# Side-chain chemistry at a nanobody interface with a Variovorax GAF domain

A protein surface that mixes exposed hydrophobic groups with acidic and basic side chains poses an awkward problem: a binder must cover the nonpolar parts without stranding the neighbouring charges away from water. The site examined here, on a GAF domain-containing protein from an unclassified Variovorax, is such a surface. All structures and binding effects described below are computed, and none has been measured.

Target sequence: MKRGSEMPAFDHVEWSERIAAVTAEAYGVDGISAIERSIGGLLRIVREQIDLEVVFVGEFAFGRRIFRHVAARDDDAIIEVGQSHEIDKTICQRIVDGRMPNVMESVARVRMQYGLPPEYGVLGAHIGVPVRFADGGLYGVLCGFSLEARDHLGDRDVKRMEMAANAAARLIAQARGLDVDQAAEALN

Starting nanobody (VHH): QVQLQESGGGLVQAGGSLRLSCAASGSDFRRLHMGWYRQAPGKEREFVAGIDTLGRTVYADSVKGRFTISRDNAKNTVYLQMNSLKPEDTAVYYCAVFDTYYSSGVSSYSVENFYWGQGTQVTVSS

Predicted starting complex, target first:
């Protein structure tokens, strides 16, 4: 496997432009549907770039990690939007609080070391980063995984994920503001 | 402080229905995520259903398709409609609310940081 010292420099300008292109639809007027489509598009390019089977955005709420957006290969989605799990039993929590690294070649291989439930015994590669609002508030996570182990992920993929997570956070914040404004207008 | 008052519990035959209500006061209800939890004797309190400030819902797998959470901002009330009840649903049901603004750490989402109601008993007989 290639190491970071032999890899080409990460072109964050090109990646930033790809993110902007797939999220451009949300810029402007209407709202929730355009924002949801842009998050979907964002997850698809992330999944293609990191070459994993599934990419998702998870929200922390109600003591749970909730799958809010999912991009999967056409064949088999292992998770569904709306499905949730207790936060303290997730990889997501462990990444956010610094107990696990951002990249795991095989979750199954390290499951017992990190105290993860048996359900993770079938999980291979995993990459994850926090999704934070501009003020630092934690929304949840942006993660990708495959059932098979993978050894191609590294620091540049983490950086790509972080840039995508920031874009997702901006879109999510926009959706929340539009919904609050719409609710307030309805009451007025 | 938020103050919560649950109602609507009782005894019902398996297959029957109940509607729980939770009236909230002392805060802007529209700004709160609201949920229902339950605790059977000798078991830990478990998540049942949640509804966020955008009206999106989330359900535990054991109740999905049978229970519906909703909110009425004009009445400052959250509801849990429970259909097709089973003896396994027997528990004290608690309403809970929490602030939707998130800290920088994941520990702030712990159930210890919620405001809790007093609970209402639901008993489902065979």

Numbering runs sequentially along each chain and follows no antibody scheme. Every replacement is made in the binder, and each candidate is compared with the baseline, the best design up to that point.

## 1. H33Y and Y59F

In mutant H33Y/Y59F, predicted target binding is enhanced. The binder's H33, in CDR1, rests against target F62 alone. Tyrosine keeps that contact, extends over target E59 and A61, and hydrogen-bonds to target E59 and R176, as befits a ring whose hydroxyl can both donate and accept. In CDR2, Y59F gives up a faint touch with target S84. The binder also loses the salt bridge from R56 and backbone hydrogen bonds from S103 and S104. Y33 is the likelier source of the gain, though it is not isolated. Both replacements enter the baseline.

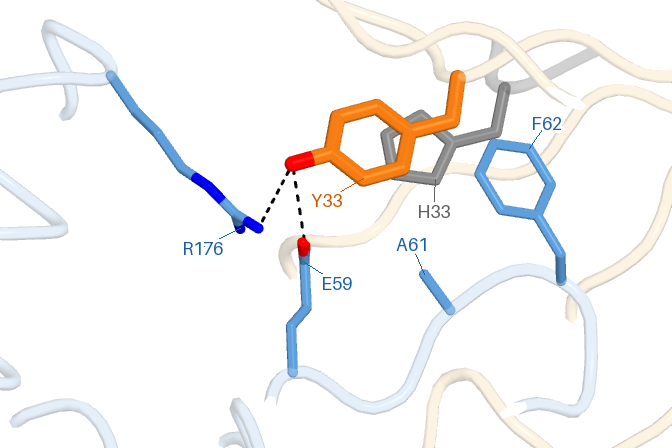
H33Y beside target E59, A61, F62 and R176, with the old side chain gray, the new one orange and target residues blue. Here and below, any dashes link polar atoms that lie close in one sampled model; only those that persist from model to model count as bonds in the text.

## 2. Y102L and Y109D

Y102L with Y109D renders the binder neither appreciably more nor less potent in prediction. Both sites lie in CDR3. Y102 only grazes the target, whereas Y109 lies against target F60, I87 and L138; neither new residue holds a steady contact, and the pose shifts. The contacts do not explain why losing this hydrophobic cover costs so little. The baseline stands.

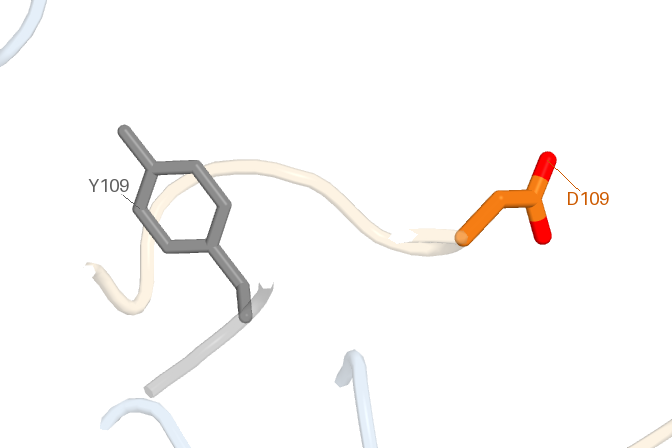
Y109D with the old binder laid onto the new pose, and no target residue near enough to be drawn.

## 3. M34A, S107F and V111E

On this prediction, M34A, S107F and V111E together would make binding stronger. In CDR3, S107 scarcely reaches target L138, while phenylalanine settles against both L138 and V96, aliphatic partners suited to a nonpolar ring. Binder position 34 remains marginal to target F62, and position 111 makes no lasting contact either way. Since the pose also shifts, F107 cannot take sole credit. All three are carried forward.

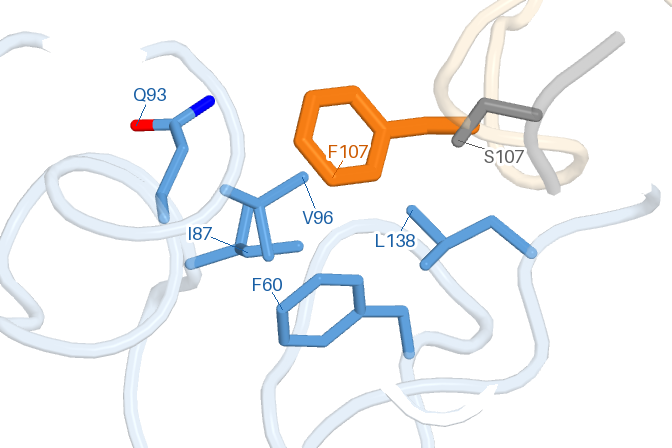
S107F among target F60, I87, Q93, V96 and L138.

## 4. R30E and F98Y

Mutant R30E/F98Y shows predicted binding essentially preserved. The charge reversal in CDR1 falls where the binder has no steady contact. In CDR3, F98 lies against target A61 and F62; tyrosine keeps F62 and hydrogen-bonds to its backbone but loses A61. Binder Y109 gains a bond to the backbone of target G63. The exchanges appear to balance, and neither replacement is kept.

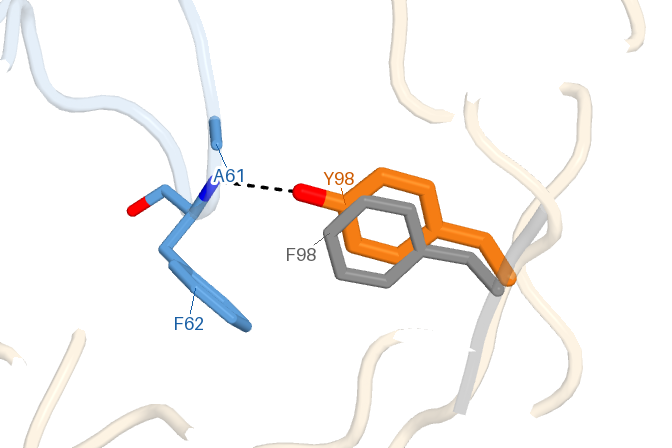
F98Y next to target A61 and F62.

## 5. F98V

F98V renders the binder less potent in the model. Valine loses the contacts that phenylalanine makes with target A61 and F62. This lone replacement, set beside the tolerated tyrosine, suggests that binder position 98 needs the reach and broad face of a ring. F98 stays.

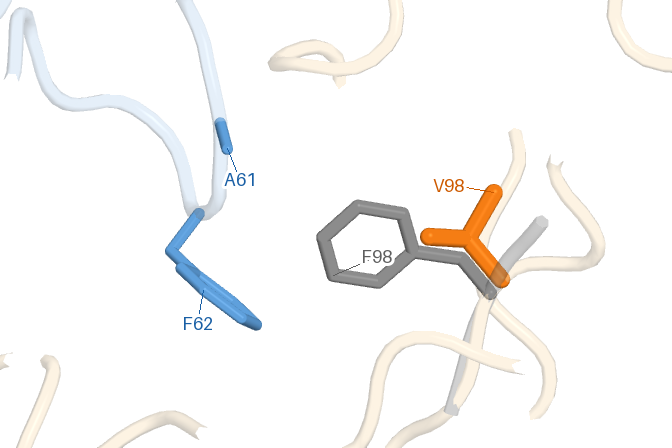
F98V with target A61 and F62.

## 6. I51F

On this prediction, I51F would make binding much weaker. Either side chain at this CDR2 position is only marginally in touch with target F62, and binder L54 even gains contact with target A175, so the contacts do not account for the loss. Position 51 usually faces the nanobody core, where a bulkier ring could distort the loop. The baseline is retained.

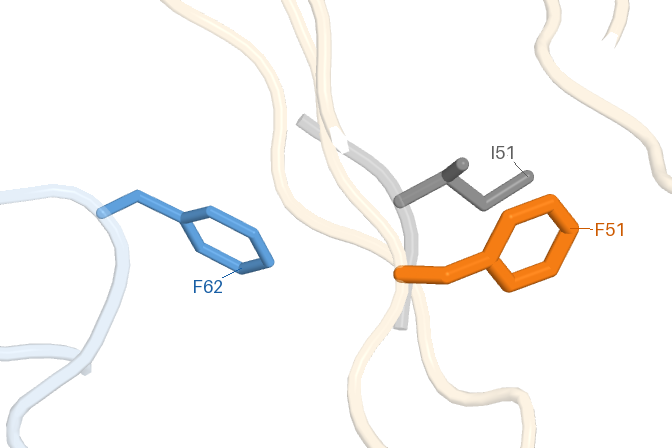
I51F near target F62.

## 7. R30N, Y33R and G50D

In mutant R30N/Y33R/G50D, predicted binding is greatly diminished. The complex cannot be modelled with confidence, so the new contacts are unknown. Judging from the baseline, Y33R removes the ring that bridges target E59 and R176, and G50D puts a carboxylate near the hydrophobic target F62. Either could be costly, whereas binder R30 has no steady contact to lose. The candidate is set aside.

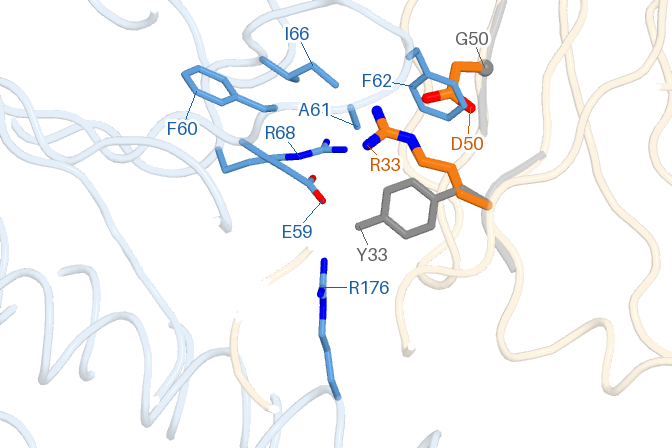
Y33R and G50D laid onto the earlier design's pose, near target E59, F62, I66, R68 and R176.

## 8. Y33F, F98E and Y101D

Y33F, F98E and Y101D together render the binder far less potent, as modelled. Binder F33 still touches target A61, F62 and R176 but has no hydroxyl for hydrogen bonding. E98 bonds to the backbone of target F62 while surrendering the ring's packing, and D101 loses a slight touch with target D135. Binder R56 regains its salt bridge to target E59, evidently without compensating. The damage cannot be apportioned, and the baseline holds.

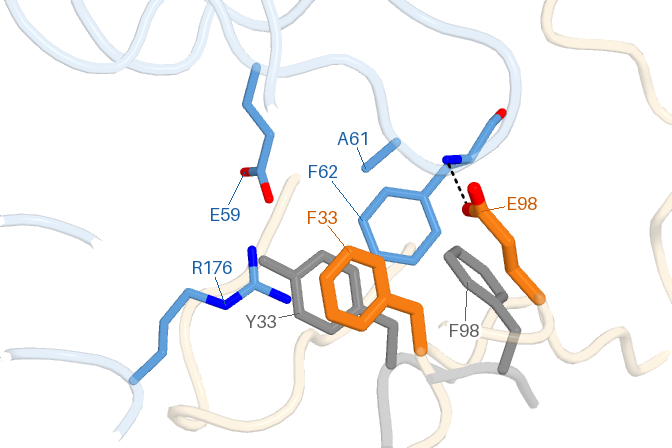
Y33F and F98E beside target E59, A61, F62 and R176.

## 9. Y33R and F107Y

On this prediction, Y33R with F107Y would weaken binding greatly. Binder R33 forms a salt bridge with target E59 and still touches F62, but brings positive charge close to target R176, formerly a hydrogen-bond partner. Binder Y107 loses the hold of phenylalanine on target V96 and L138. Repulsion and lost packing may both contribute. Neither replacement is adopted.

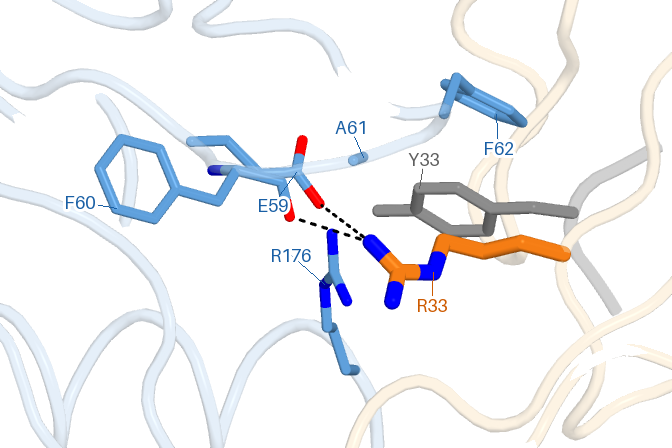
Y33R among target E59, F60, A61, F62 and R176.

## 10. T100P

In mutant T100P, computed binding is enhanced. In CDR3, T100 hydrogen-bonds to target R176; proline bonds to it through the backbone and also rests its ring against the arginine. The pose shifts, and the binder gains hydrogen bonds from the V106 backbone to target R132 and from Y109 to the backbone of target G63. Proline restricts backbone rotation, so it plausibly holds the loop in a shape that fits the site. T100P joins the baseline.

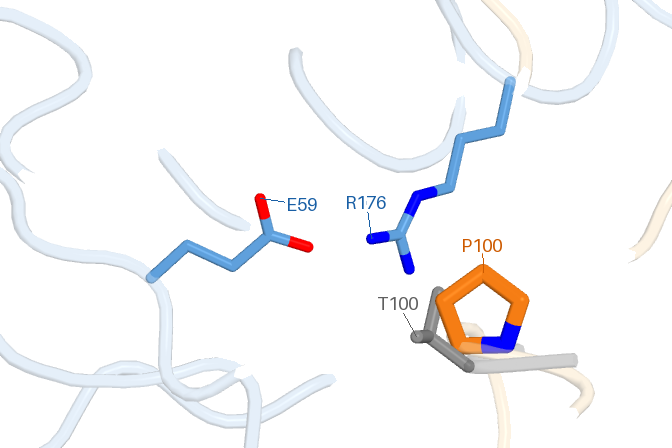
T100P with target E59 and R176.

## 11. Y102F

Y102F leaves the binder's predicted potency about the same. Removing the hydroxyl ends the contact with target D135, and binder F98 slips from target A61. These particular contacts therefore seem to matter little. Y102 remains.

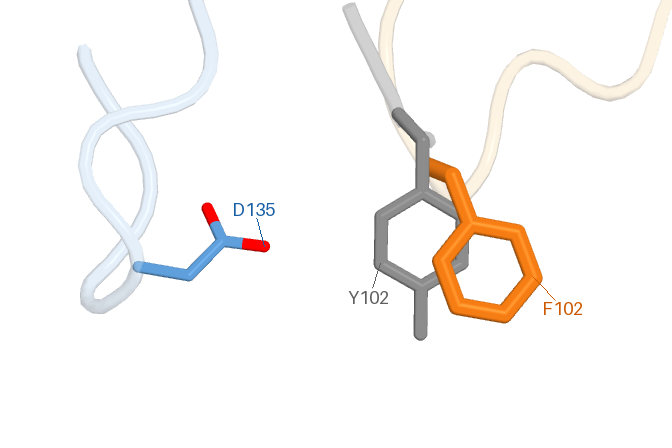
Y102F near target D135.

## 12. R30S and Y101R

On this prediction, R30S with Y101R would make binding little different. Binder position 30 again has no stable partner. In the present baseline, binder Y101 lies against target F133, A173 and R176, whereas arginine merely brushes R176 and A183. New hydrogen bonds from binder S104 and G105 to the backbone of target L138 may offset the lost packing. The baseline is unchanged.

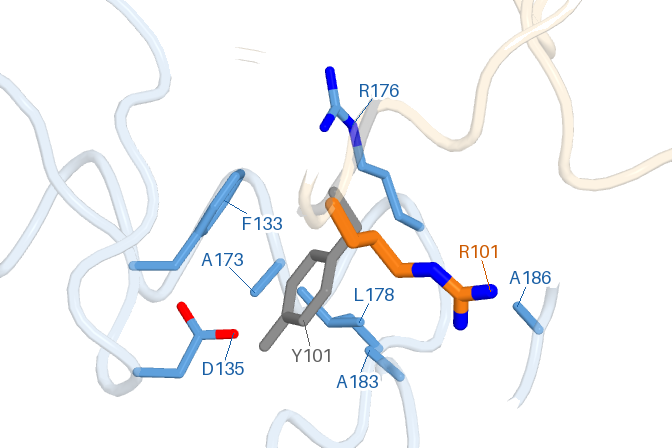
Y101R with nearby target residues including F133, A173, R176 and A183.

## 13. L54I and P100I

Mutant L54I/P100I shows diminished binding in the model. In CDR2, L54I loses only a fleeting contact with target I32. Binder I100 still touches target R176 but lacks the backbone hydrogen bond. The pose shifts, binder F98 leaves target A61 and F62, and binder V106 loses its bond to target R132. This fits a role for proline in shaping CDR3, although L54I may contribute. Neither is retained.

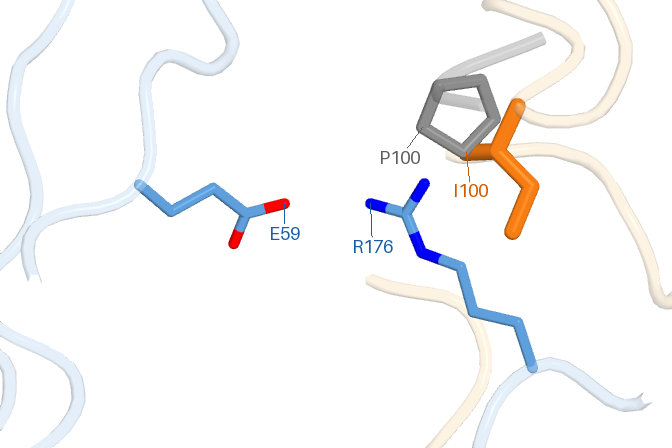
P100I beside target E59 and R176.

## 14. R56K and Y101R

R56K with Y101R renders the binder about equally potent in prediction. In CDR2, R56 lies against target R68 despite their like charges; lysine, also positive, only skims target E36 and R68. Binder R101 keeps contact with target R176 but not F133 or A173. Possible compensation comes from a salt bridge between binder D61 and target R64, and a backbone bond between binder G105 and target L138. The baseline stands.

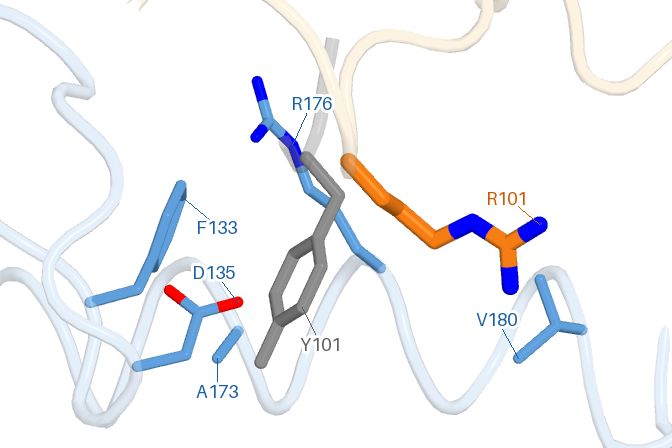
Y101R among target F133, D135, A173, R176 and V180.

## 15. Y33H, P100A and F107S

On this prediction, Y33H, P100A and F107S would make binding weaker. Binder H33 reaches only target F62, and A100 keeps the backbone bond to target R176 without proline's packing. F107, only loosely against the target in this baseline, gives way to a serine with no steady contact. The pose shifts, and the binder's bonds to target R132 and G63 disappear, despite added packing by binder Y109 and F114. No single cause can be assigned, and the candidate is dropped.

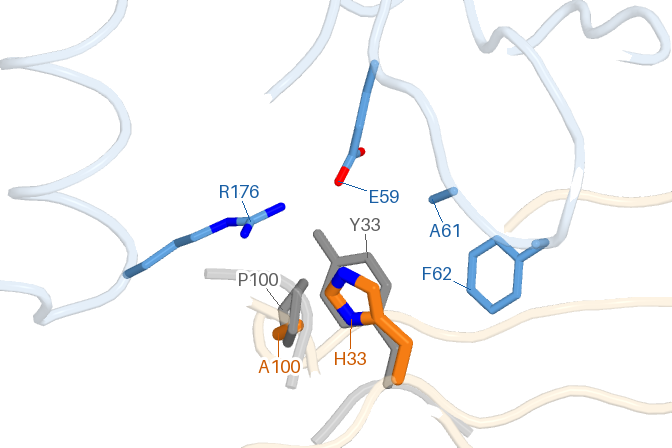
Y33H and P100A near target E59, A61, F62 and R176.

## 16. Y33K and Y101N

In mutant Y33K/Y101N, predicted binding is sharply diminished. Like arginine before it, binder K33 pairs with target E59 at the price of approaching target R176. Binder N101 abandons target F133, A173 and R176, and the bonds to target R132 and G63 are lost. Because Y101R is tolerated, suspicion falls mainly on K33, though asparagine may carry its own cost. The baseline is kept.

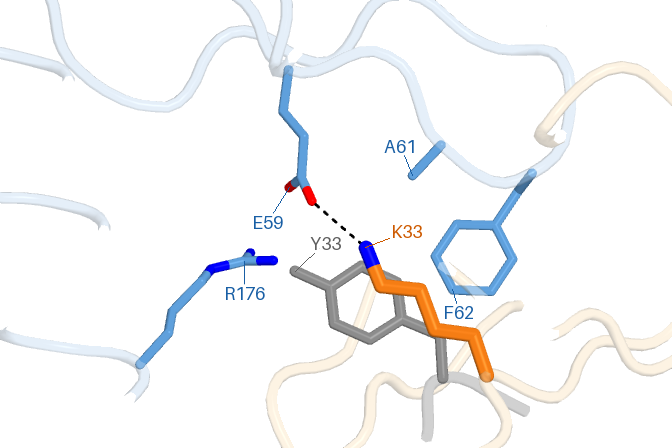
Y33K beside target E59, A61, F62 and R176.

## 17. R30S and S103T

R30S with S103T leaves the binder's modelled potency roughly unchanged. Binder position 30 still lacks steady contact. In CDR3, S103 only grazes target G137 and L138, while threonine hydrogen-bonds to the L138 backbone. Such a bond may simply replace one to water. The baseline stays as it is.

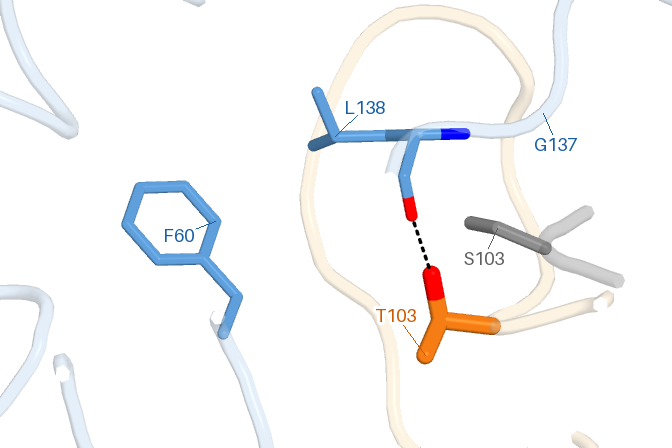
S103T near target F60, G137 and L138.

## What the site asks of a binder

The best design is candidate 10, which carries H33Y, M34A, Y59F, T100P, S107F and V111E. Its interface is modelled with confidence, and its predicted binding is far better than that of the starting nanobody.

Final sequence: QVQLQESGGGLVQAGGSLRLSCAASGSDFRRLYAGWYRQAPGKEREFVAGIDTLGRTVFADSVKGRFTISRDNAKNTVYLQMNSLKPEDTAVYYCAVFDPYYSSGVFSYSEENFYWGQGTQVTVSS

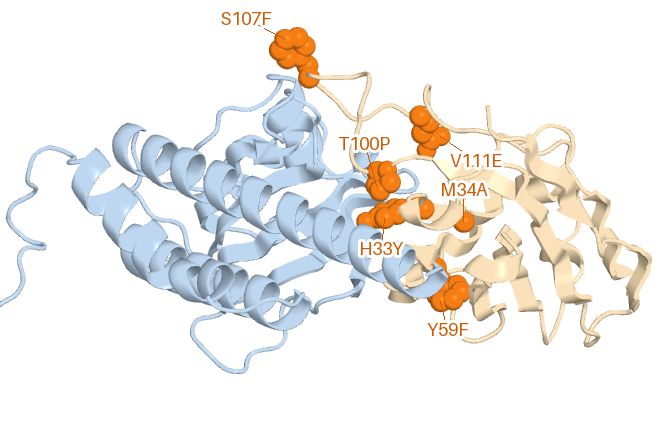
The whole final complex, with the target pale blue, the binder pale orange and side chains that differ from the start as orange spheres.

The predictions favor an aromatic and hydrophobic enclosure for target F62, supplied by binder Y33, Y37, F47, V58 and F98. Position 98 appears to need a ring, either phenylalanine or tyrosine. At binder position 33 they favor tyrosine, which covers nonpolar surface while bonding to both target E59 and R176. Every candidate that replaces it fares worse, although always alongside other changes. At position 100 they favor proline, which lies against target R176 and probably organizes CDR3.

Binder D52 pairs with target R68 but is never varied, and F107 arrives in a favorable group without being tested alone. Binder positions 30, 56, 101, 102, 103 and 109 each accept some change with little predicted effect. The predictions argue against positive charge at position 33, a small aliphatic residue at 98 and a bulky ring at 51, and they give little reason to trade aromatic packing for an extra salt bridge or hydrogen bond.